Side-chain swaps in an antibody Fv against a Bacillota transcriptional regulator

The target is a transcriptional regulator from Bacillota: MHYLPAEERADVFAGYQRYTRDGGLHVFNVFVQKPFIAPPPENEPFAYPWHSGELLALYRDWLIRDSAEVVFDCNSSGVPHQHAMAKIAAQKVGG

The starting antibody Fv: VH: QVQLRESGPGLVKPSQTLSLTCTVSGDSISSGDYAWNWIRQRPGRGLEWIGYIFYNGDTYYNPSLRSRIAISLETAKNQLSLRLSSVSAADTAIYYCARSDAFFFIIADNDGLEFWGQGTLVTVSS VL: DIQMTQSPSSLSASVGDRVTITCRASHNIGIFLNWYQQKPGKAPKLLIYAADTLESGVPSRFSGSGSRTDFTLTISSLQPEDFAAYYCQQSANFPLTFGQGTRLEIK

The predicted pose of the binder on its target:
């Protein structure tokens, strides 16, 4: 699934965040757009990449237990390429 | 409660294609919240992630195996499948299917492999 | 690929002992580490995620700690049902990778 368009993200995440109990942890990974990462090969599934920092902004009221952006090599399509990925572990705090 | 069960041949000859099916009950493989994984455990070795598939058919494979792997969904039967081509004795293993929250879009309390099938042994031998 | 190295490969302990198993990552993986228990003939079972958070239904004698490259699974008072193999697994980057496992034998 890489079909969550940017305009839907705020509502989808707000809904999930509201139904999470205090102390609950969200762990997410999303592909991010970077100028040094070429578009994926045409034979890969279509994706809606995120902008750097967008995932963190959705969780600004949560405790960020960890976050990172990584680059990884991918060859699952038969054509060597790279992806950039944003990662977060965010914890809902009371109050 | 979700349950997963692997099935397939116990014995495959070298150079042939290994084909496995994972039947899911108590949940739908069409749910956009999950990814469906294959993992194997070779004799005397640890666990090796093979790859996963999303509900929409998007796949991601371990680069070490990618040229030989095809993972697919069979939505009408609530099943996913694994095909591994050109097998050798090195592919003898217990094969597991497992559900995770979608790795690139995980909306849950954890990012682990929470529900596993019981595994099926596949032996590659003449 | 991120290599995960567990120590020790096997150990024997008595009921009631405190047991510690370590896992080292070849790269900084933050807190994105999971622990699994696998009993003989069974599939792995998730014990701990995000380095230190217990999965629902897991007894409180299990705990996890660590970040970046060094992680520890601790069983504070070993029980007979804890005889199993234990695996760490990183979820920080692709491909997902597991440690080679630690076999825990009860004396």
């Amino acid at each position: 699934m890489h079909y969550l368009p940017a305009e839907e993200r705020a509502d989808v995440f707000a809904g999930y965040q509201r139904y999470t109990r205090d102390g609950g942890l969200h762990v997410f990974n999303v592909f991010v757009q970077k100028p040094f990462i070429a578009p994926p090969p045409e034979n890969e599934p279509f994706a809606y990449p995120w902008h750097s920092g967008e995932l963190l902004a959705l969780y600004r009221d949560w405790l960020i237990r960890d976050s990172a952006e990584v680059v990884f090599d991918c060859n699952s399509s038969g054509v060597p390429h790279q992806h950039a990925m944003a990662k977060i572990a965010a914890q809902k705090v009371g109050g | 409660q979700v349950q997963l069960r692997e099935s397939g041949p116990g014995l495959v000859k070298p150079s042939q294609t290994l084909s496995l099916t994972c039947t899911v009950s108590g949940d739908s493989i069409s749910s956009g919240d999950y990814a469906w994984n294959w993992i194997r455990q070779r004799p005397g070795r640890g666990l090796e992630w093979i790859g996963y598939i999303f509900y929409n058919g998007d796949t991601y494979y371990n680069p070490s195996l990618r040229s030989r792997i095809a993972i697919s969904l069979e939505t009408a039967k609530n099943q996913l499948s694994l095909r591994l081509s050109s097998v050798s004795a090195a592919d003898t293993a217990i094969y597991y299917c497992a559900r995770s929250d979608a790795f690139f879009f995980i909306i849950a309390d954890n990012d682990g492999l929470e529900f596993w099938g019981q595994g099926t042994l596949v032996t590659v031998s003449s | 690929d991120i290599q995960m190295t567990q120590s020790p490969s096997s150990l024997s302990a008595s009921v009631g002992d405190r047991v510690t198993i370590t896992c080292r990552a070849s790269h900084n993986i933050g807190i994105f580490l999971n622990w699994y228990q696998q009993k003989p003939g069974k599939a792995p079972k998730l014990l701990i995620y995000a380095a230190d958070t217990l999965e629902s239904g897991v007894p409180s004698r299990f705990s996890g700690s660590g970040s970046r490259t060094d992680f520890t699974l601790t069983i504070s008072s070993l029980q007979p049902e804890d005889f199993a193999a234990y695996y760490c697994q990183q979820s920080a980057n692709f491909p997902l990778t597991f440690g080679q496992g630690t076999r825990l034998e009860i004396k």

Nothing here has been tested in an assay, and all structures and effects on binding are a model's predictions.

The first variant swaps VH Asp111 to Ile in CDR-H3 (numbering runs sequentially along each chain), and it is a poorer predicted binder than the starting design. The aspartate rests against the target's Val27, so a hydrophobic replacement might seem a natural fit. With isoleucine, however, the model cannot place the binder reliably. The starting design remains the incumbent, the best design so far.

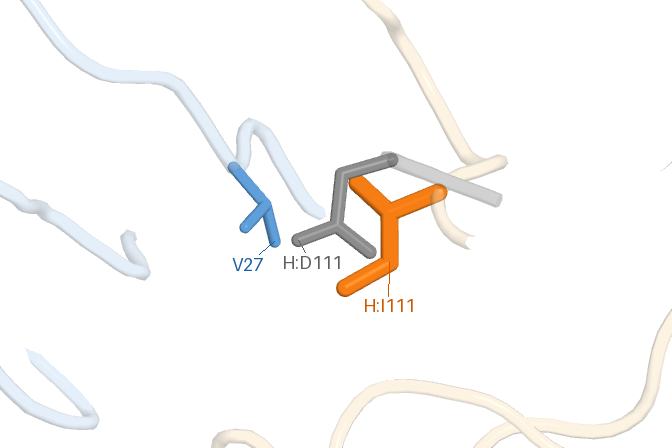
VH Asp111 to Ile beside target Val27, with the old side chain gray, the new one orange and the target's residues blue. Here and below, any dashes link polar atoms that lie close in one sampled model; a bond that most other predictions lack is treated as absent in the text.

Swapping VL Gly30 to Arg in CDR-L1 is predicted to weaken binding. The glycine only grazes the target's Asp66. Arginine could in principle pair with that acid, but no dependable bound structure emerges, so a nearby opposite charge is not enough here. The glycine stays.

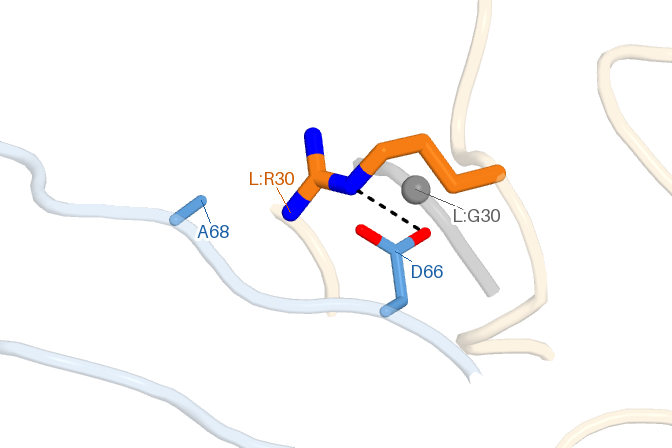
VL Gly30 to Arg, with target Asp66 and Ala68.

With VH Ala102 to Ser in CDR-H3, the modelled interaction gets stronger. Neither residue makes a lasting contact with the target, so direct contacts do not explain the gain. The added hydroxyl may influence how the loop sits, though that is only an inference. This variant becomes the incumbent, and Ser102 is carried forward.

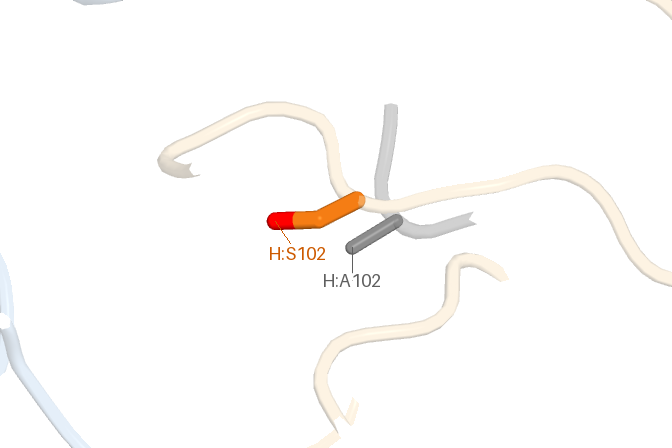
VH Ala102 to Ser, with no target residue close enough to be drawn.

Changing VH Tyr60 to Val in CDR-H2 is predicted to destabilize the complex. In the incumbent, the tyrosine lies against target Phe72, Asp73 and Cys74 and hydrogen-bonds to the backbone of Asp73. Valine, short and without a hydroxyl, reaches only Phe72. Nearby, the hydrogen bond to target Ser76 passes from the VH Thr59 backbone to VH Asp58, and VH Arg66 gains a salt bridge with target Asp73. These gains apparently do not make up for the lost ring, and the tyrosine is kept.

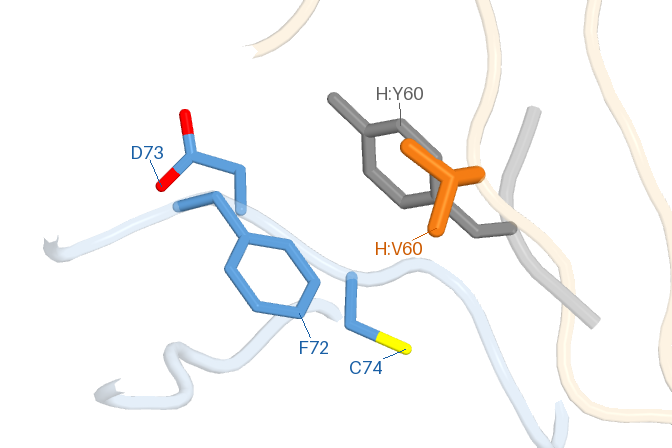
VH Tyr60 to Val, with target Phe72, Asp73 and Cys74.

The next variant combines VH Asn110 to Tyr and VH Asp111 to Val in CDR-H3, and it is a far poorer predicted binder. Tyrosine settles against target Val27, which the asparagine only brushes. Valine, though, gives up both the aspartate's contact with Val27 and the salt bridge it makes with target Lys87 in the incumbent. Among other shifts, VL Tyr49 leaves target Leu25 and VL Phe94 leaves target Met85. Losing the charge pair is a plausible cause, but the swaps are not separated here. Neither is kept.

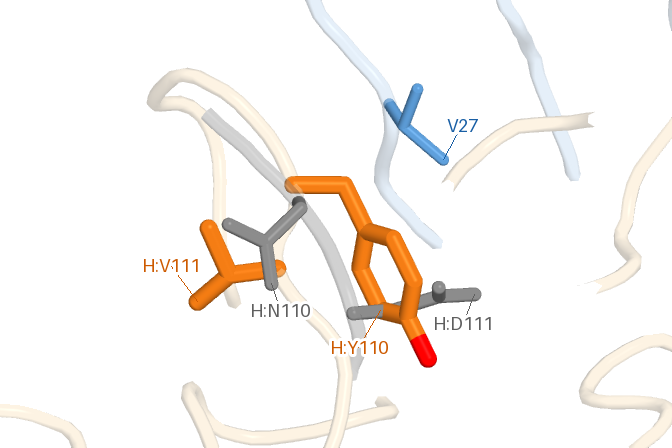
VH Asn110 to Tyr and VH Asp111 to Val near target Val27, with the old binder laid onto the new pose.

When VH Tyr60 to Lys is paired with the framework swap VL Tyr49 to Trp, the modelled interaction gets much weaker. In the incumbent, VH Tyr60 covers the target from Phe72 to Cys74, while VL Tyr49 leans on target Leu25. Lysine puts a flexible, charged chain in place of a ring, and tryptophan demands more room. The resulting structure is too uncertain to show which matters more, and both tyrosines stay.

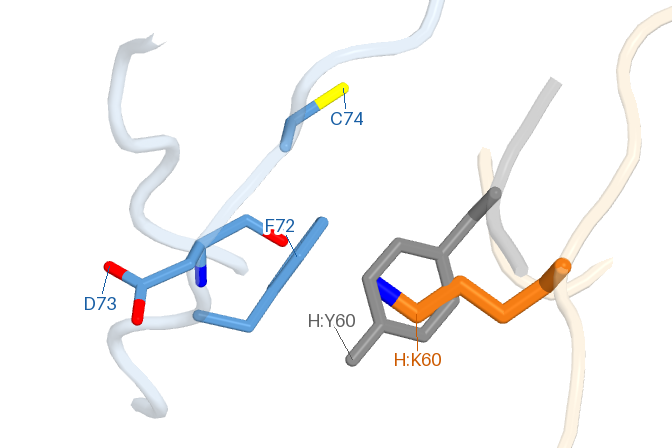
VH Tyr60 to Lys, with target Phe72, Asp73 and Cys74.

Swapping VL Ala92 to Ser in CDR-L3 leaves predicted binding about the same. Alanine skims the target's Val70 and Met85, and serine does likewise while also brushing Lys87. A hydroxyl on so short a side chain seems to offer little to this largely hydrophobic spot. The incumbent is unchanged.

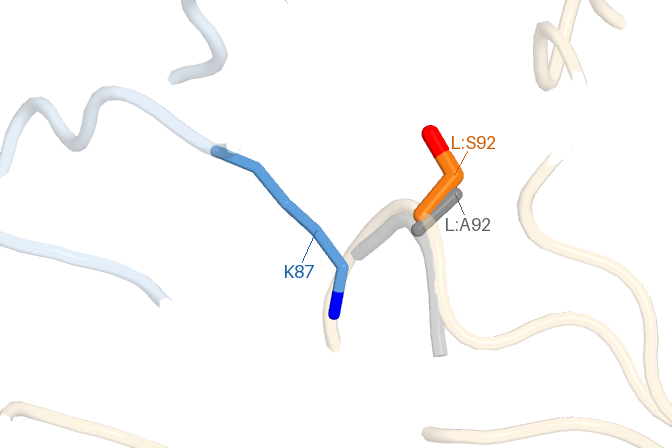
VL Ala92 to Ser, with target Lys87.

Back in CDR-L1, VL Gly30 to Asp is predicted to weaken binding greatly. The swap puts an acid where glycine lies close to target Asp66, and the model finds no reliable bound arrangement. Charge repulsion may contribute, but arginine also loses at this position. An inference that fits both is that the loop needs glycine's small size or backbone freedom, and the incumbent retains it.

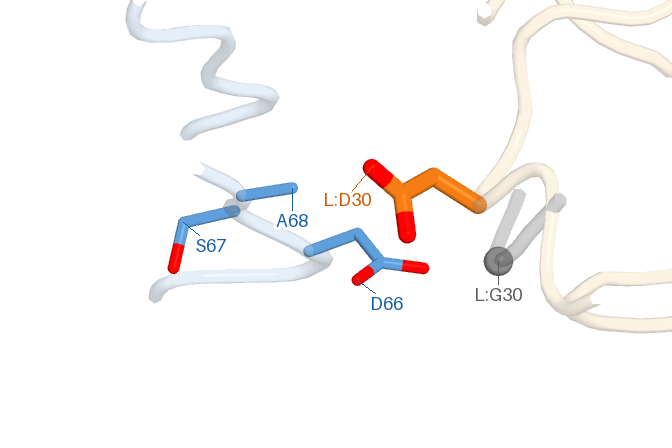
VL Gly30 to Asp, with target Asp66, Ser67 and Ala68.

The variant carrying VH Ser30 to Asn in CDR-H1 is a poorer predicted binder. Neither side chain steadily touches the target, yet contacts disappear elsewhere: VH Phe105 with target Met1, VL Asn93 with target Val70, and VL Phe94 with target Met85. The effect appears to be indirect, by a route the contacts do not reveal. The swap is dropped.

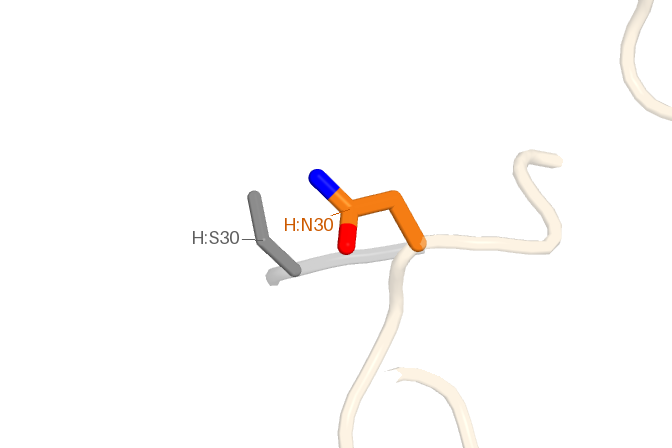
VH Ser30 to Asn, with no target residue near enough to show.

Together, VH Asn56 to Tyr in CDR-H2 and VH Asn110 to Arg in CDR-H3 are predicted to destabilize the complex severely. In the incumbent, VH Asn56 has no stable target contact and VH Asn110 just reaches target Val27. Both replacements are much larger and may be hard to accommodate, but the binder's placement is too doubtful to confirm this. Both asparagines remain.

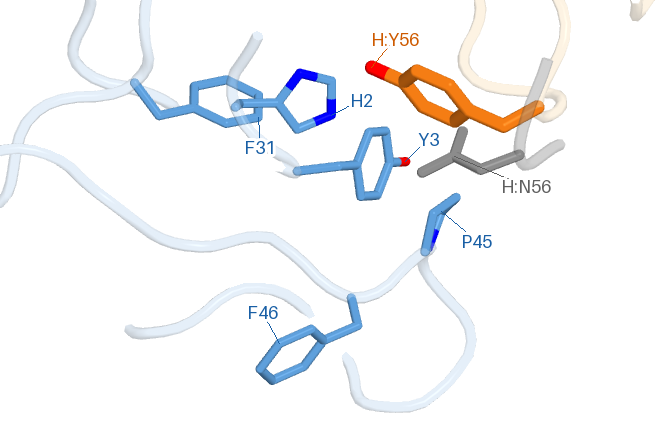
VH Asn56 to Tyr, with target His2, Tyr3, Phe31, Pro45 and Phe46.

With VL Phe94 to Trp in CDR-L3, the modelled interaction becomes far weaker. Phenylalanine nestles against the target's Phe72 and Met85, a good chemical match for a nonpolar ring. Tryptophan yields no trustworthy structure of the complex, perhaps because its larger ring system does not fit the same space. Even an exchange between aromatics can be costly, and the phenylalanine stays.

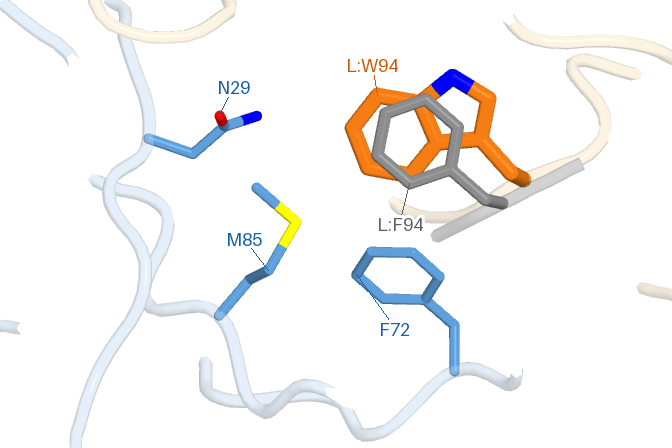
VL Phe94 to Trp, with target Asn29, Phe72 and Met85.

On its own, VH Asn110 to Arg is predicted to weaken binding. Like asparagine, arginine makes only glancing contact with target Val27, so it adds bulk and charge without finding a partner. The loss is smaller than when VH Asn56 to Tyr accompanies it, which suggests that the tyrosine adds a penalty in that pair. The incumbent stands.

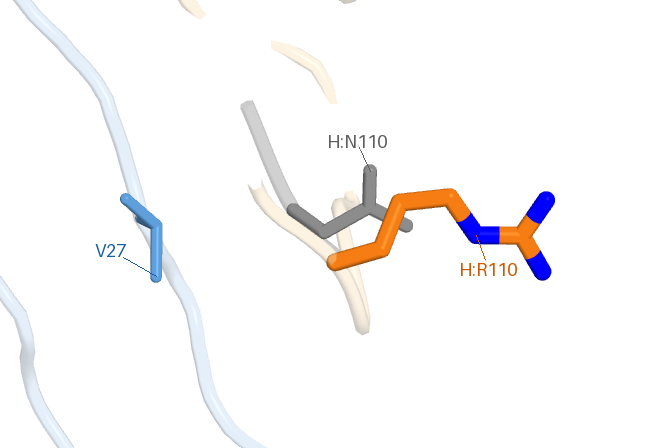
VH Asn110 to Arg, with target Val27.

Changing VL Asp52 to Glu in CDR-L2 gives a poorer predicted binder. Both acids form a salt bridge with target Arg65, but with glutamate, VL Ile31 loses its contact with that arginine. Farther away, VH Ile107 parts from target Phe28 and VH Thr59 from target Ser76, although the VH Phe103 backbone gains a hydrogen bond to target Asn29. The longer acid may preserve the bridge at the cost of shifting its surroundings. Aspartate is retained.

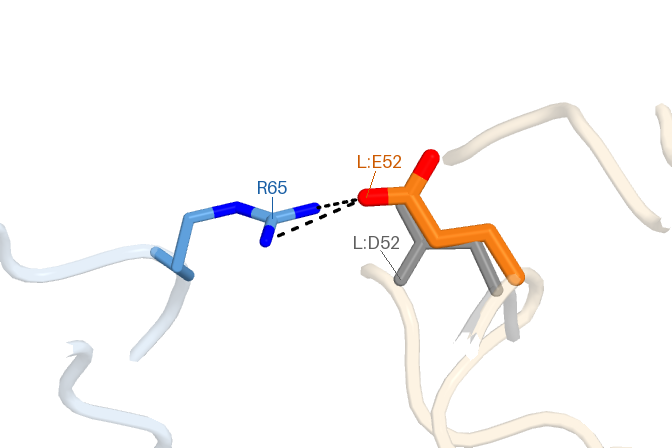
VL Asp52 to Glu, with target Arg65.

In CDR-L3, VL Ala92 to Leu is predicted to stabilize the complex. Where alanine hardly reaches target Val70, leucine sits firmly against it, although the backbone hydrogen bond from VH Thr59 to target Ser76 is lost. Since serine makes little difference here, the gain probably comes from added hydrophobic reach. This variant is the new incumbent, carrying VL Leu92 along with VH Ser102.

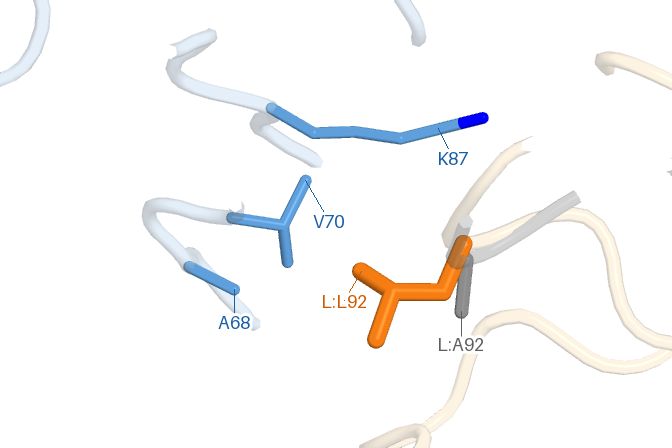
VL Ala92 to Leu, with target Ala68, Val70 and Lys87.

A variant combining VH Phe105 to Gly and VH Ile106 to Tyr in CDR-H3 is a better predicted binder. The phenylalanine contacts target Met1, His2 and Phe31 and shares a backbone hydrogen bond with Asn29, whereas glycine merely grazes Phe28. At VH position 106, light contact moves from target Val27 and Phe28 to Tyr16. Locally this looks like a loss, but VH Asn56 now touches and hydrogen-bonds to target Tyr3, and VH Thr59 regains its bond to target Ser76. The altered loop may let CDR-H2 seat more closely, though neither swap can be credited alone. Both join the incumbent.

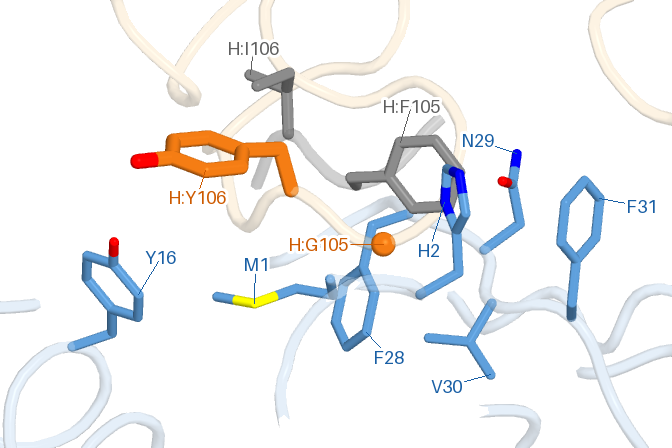
VH Phe105 to Gly and VH Ile106 to Tyr, with target residues including Met1, His2, Tyr16, Phe28, Asn29 and Phe31.

After VH Tyr60 to His in CDR-H2, the modelled interaction is essentially unchanged. The tyrosine by now lies among target Phe31, Phe72, Cys74 and His83. Histidine keeps only Phe72, and VH Asn56 no longer rests against target Tyr3. Given the earlier loss with valine, a flat ring may matter more here than the breadth of contact, although the incumbent has changed in between. The swap is not adopted.

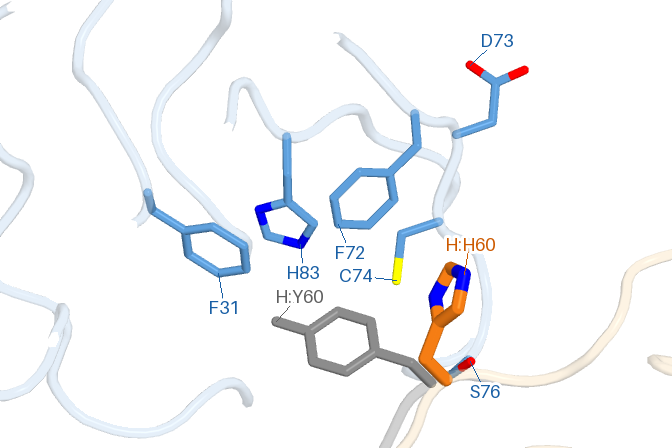
VH Tyr60 to His, with target residues including Phe31, Phe72, Cys74 and His83.

In the same loop, VH Asp58 to Asn makes little difference to predicted binding. Aspartate hydrogen-bonds to target Tyr3 but sits near the like charge of target Glu44. Asparagine removes the charge and also loses the bond, only brushing target Tyr3, Glu44 and Pro45. The effects may cancel, and the aspartate stays.

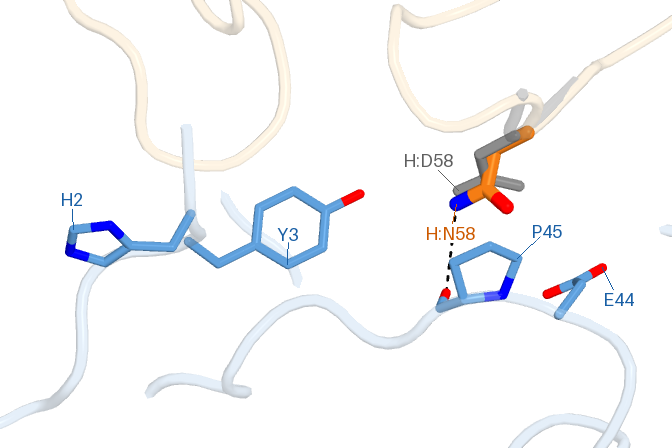
VH Asp58 to Asn, with target His2, Tyr3, Glu44 and Pro45.

The best design overall carries VH Ala102 to Ser, VH Phe105 to Gly, VH Ile106 to Tyr and VL Ala92 to Leu. It is a far better predicted binder than the starting design, and its interface is modelled with confidence.

Its sequence: VH: QVQLRESGPGLVKPSQTLSLTCTVSGDSISSGDYAWNWIRQRPGRGLEWIGYIFYNGDTYYNPSLRSRIAISLETAKNQLSLRLSSVSAADTAIYYCARSDSFFGYIADNDGLEFWGQGTLVTVSS VL: DIQMTQSPSSLSASVGDRVTITCRASHNIGIFLNWYQQKPGKAPKLLIYAADTLESGVPSRFSGSGSRTDFTLTISSLQPEDFAAYYCQQSLNFPLTFGQGTRLEIK

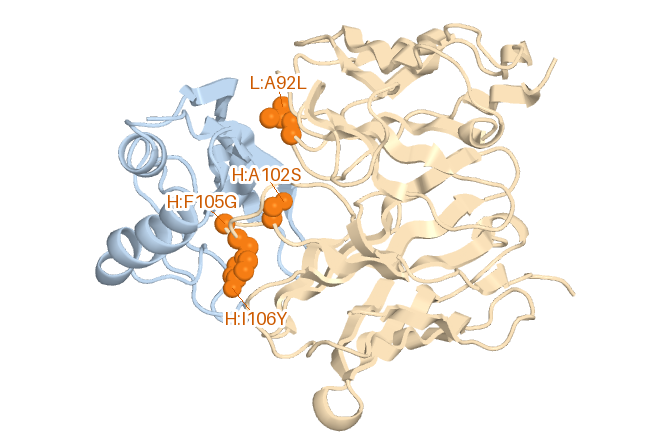
The whole final complex, with the target pale blue, the binder pale orange and the side chains that differ from the start as orange spheres.

Against this target, the predictions favor hydrophobic side chains laid across its strands. VL Ile31 and Phe32 cover the area around target Asp66 and Ala89, VL Tyr49 meets target Leu25 and Val27, and VL Phe94 meets target Phe72 and Met85. Leucine suits VL position 92, where it reaches target Val70, and a ring, either tyrosine or histidine, suits VH position 60 beside target Phe72. Aspartates are favored at VH 111 and VL 52, opposite target Lys87 and Arg65 respectively. In CDR-H3, the preference is for Ser102 and the Gly105 and Tyr106 pair, with VH Ile107 against target Tyr16 and CDR-H2 hydrogen-bonding to target Tyr3 and Ser76.

The predictions disfavor replacing VL Gly30 with either charge, making VH Asp111 hydrophobic, lengthening VL Asp52, enlarging VL Phe94 or removing the ring at VH 60. They also count against arginine at VH 110 and asparagine at VH 30, so a position with little or no target contact is not necessarily free to change.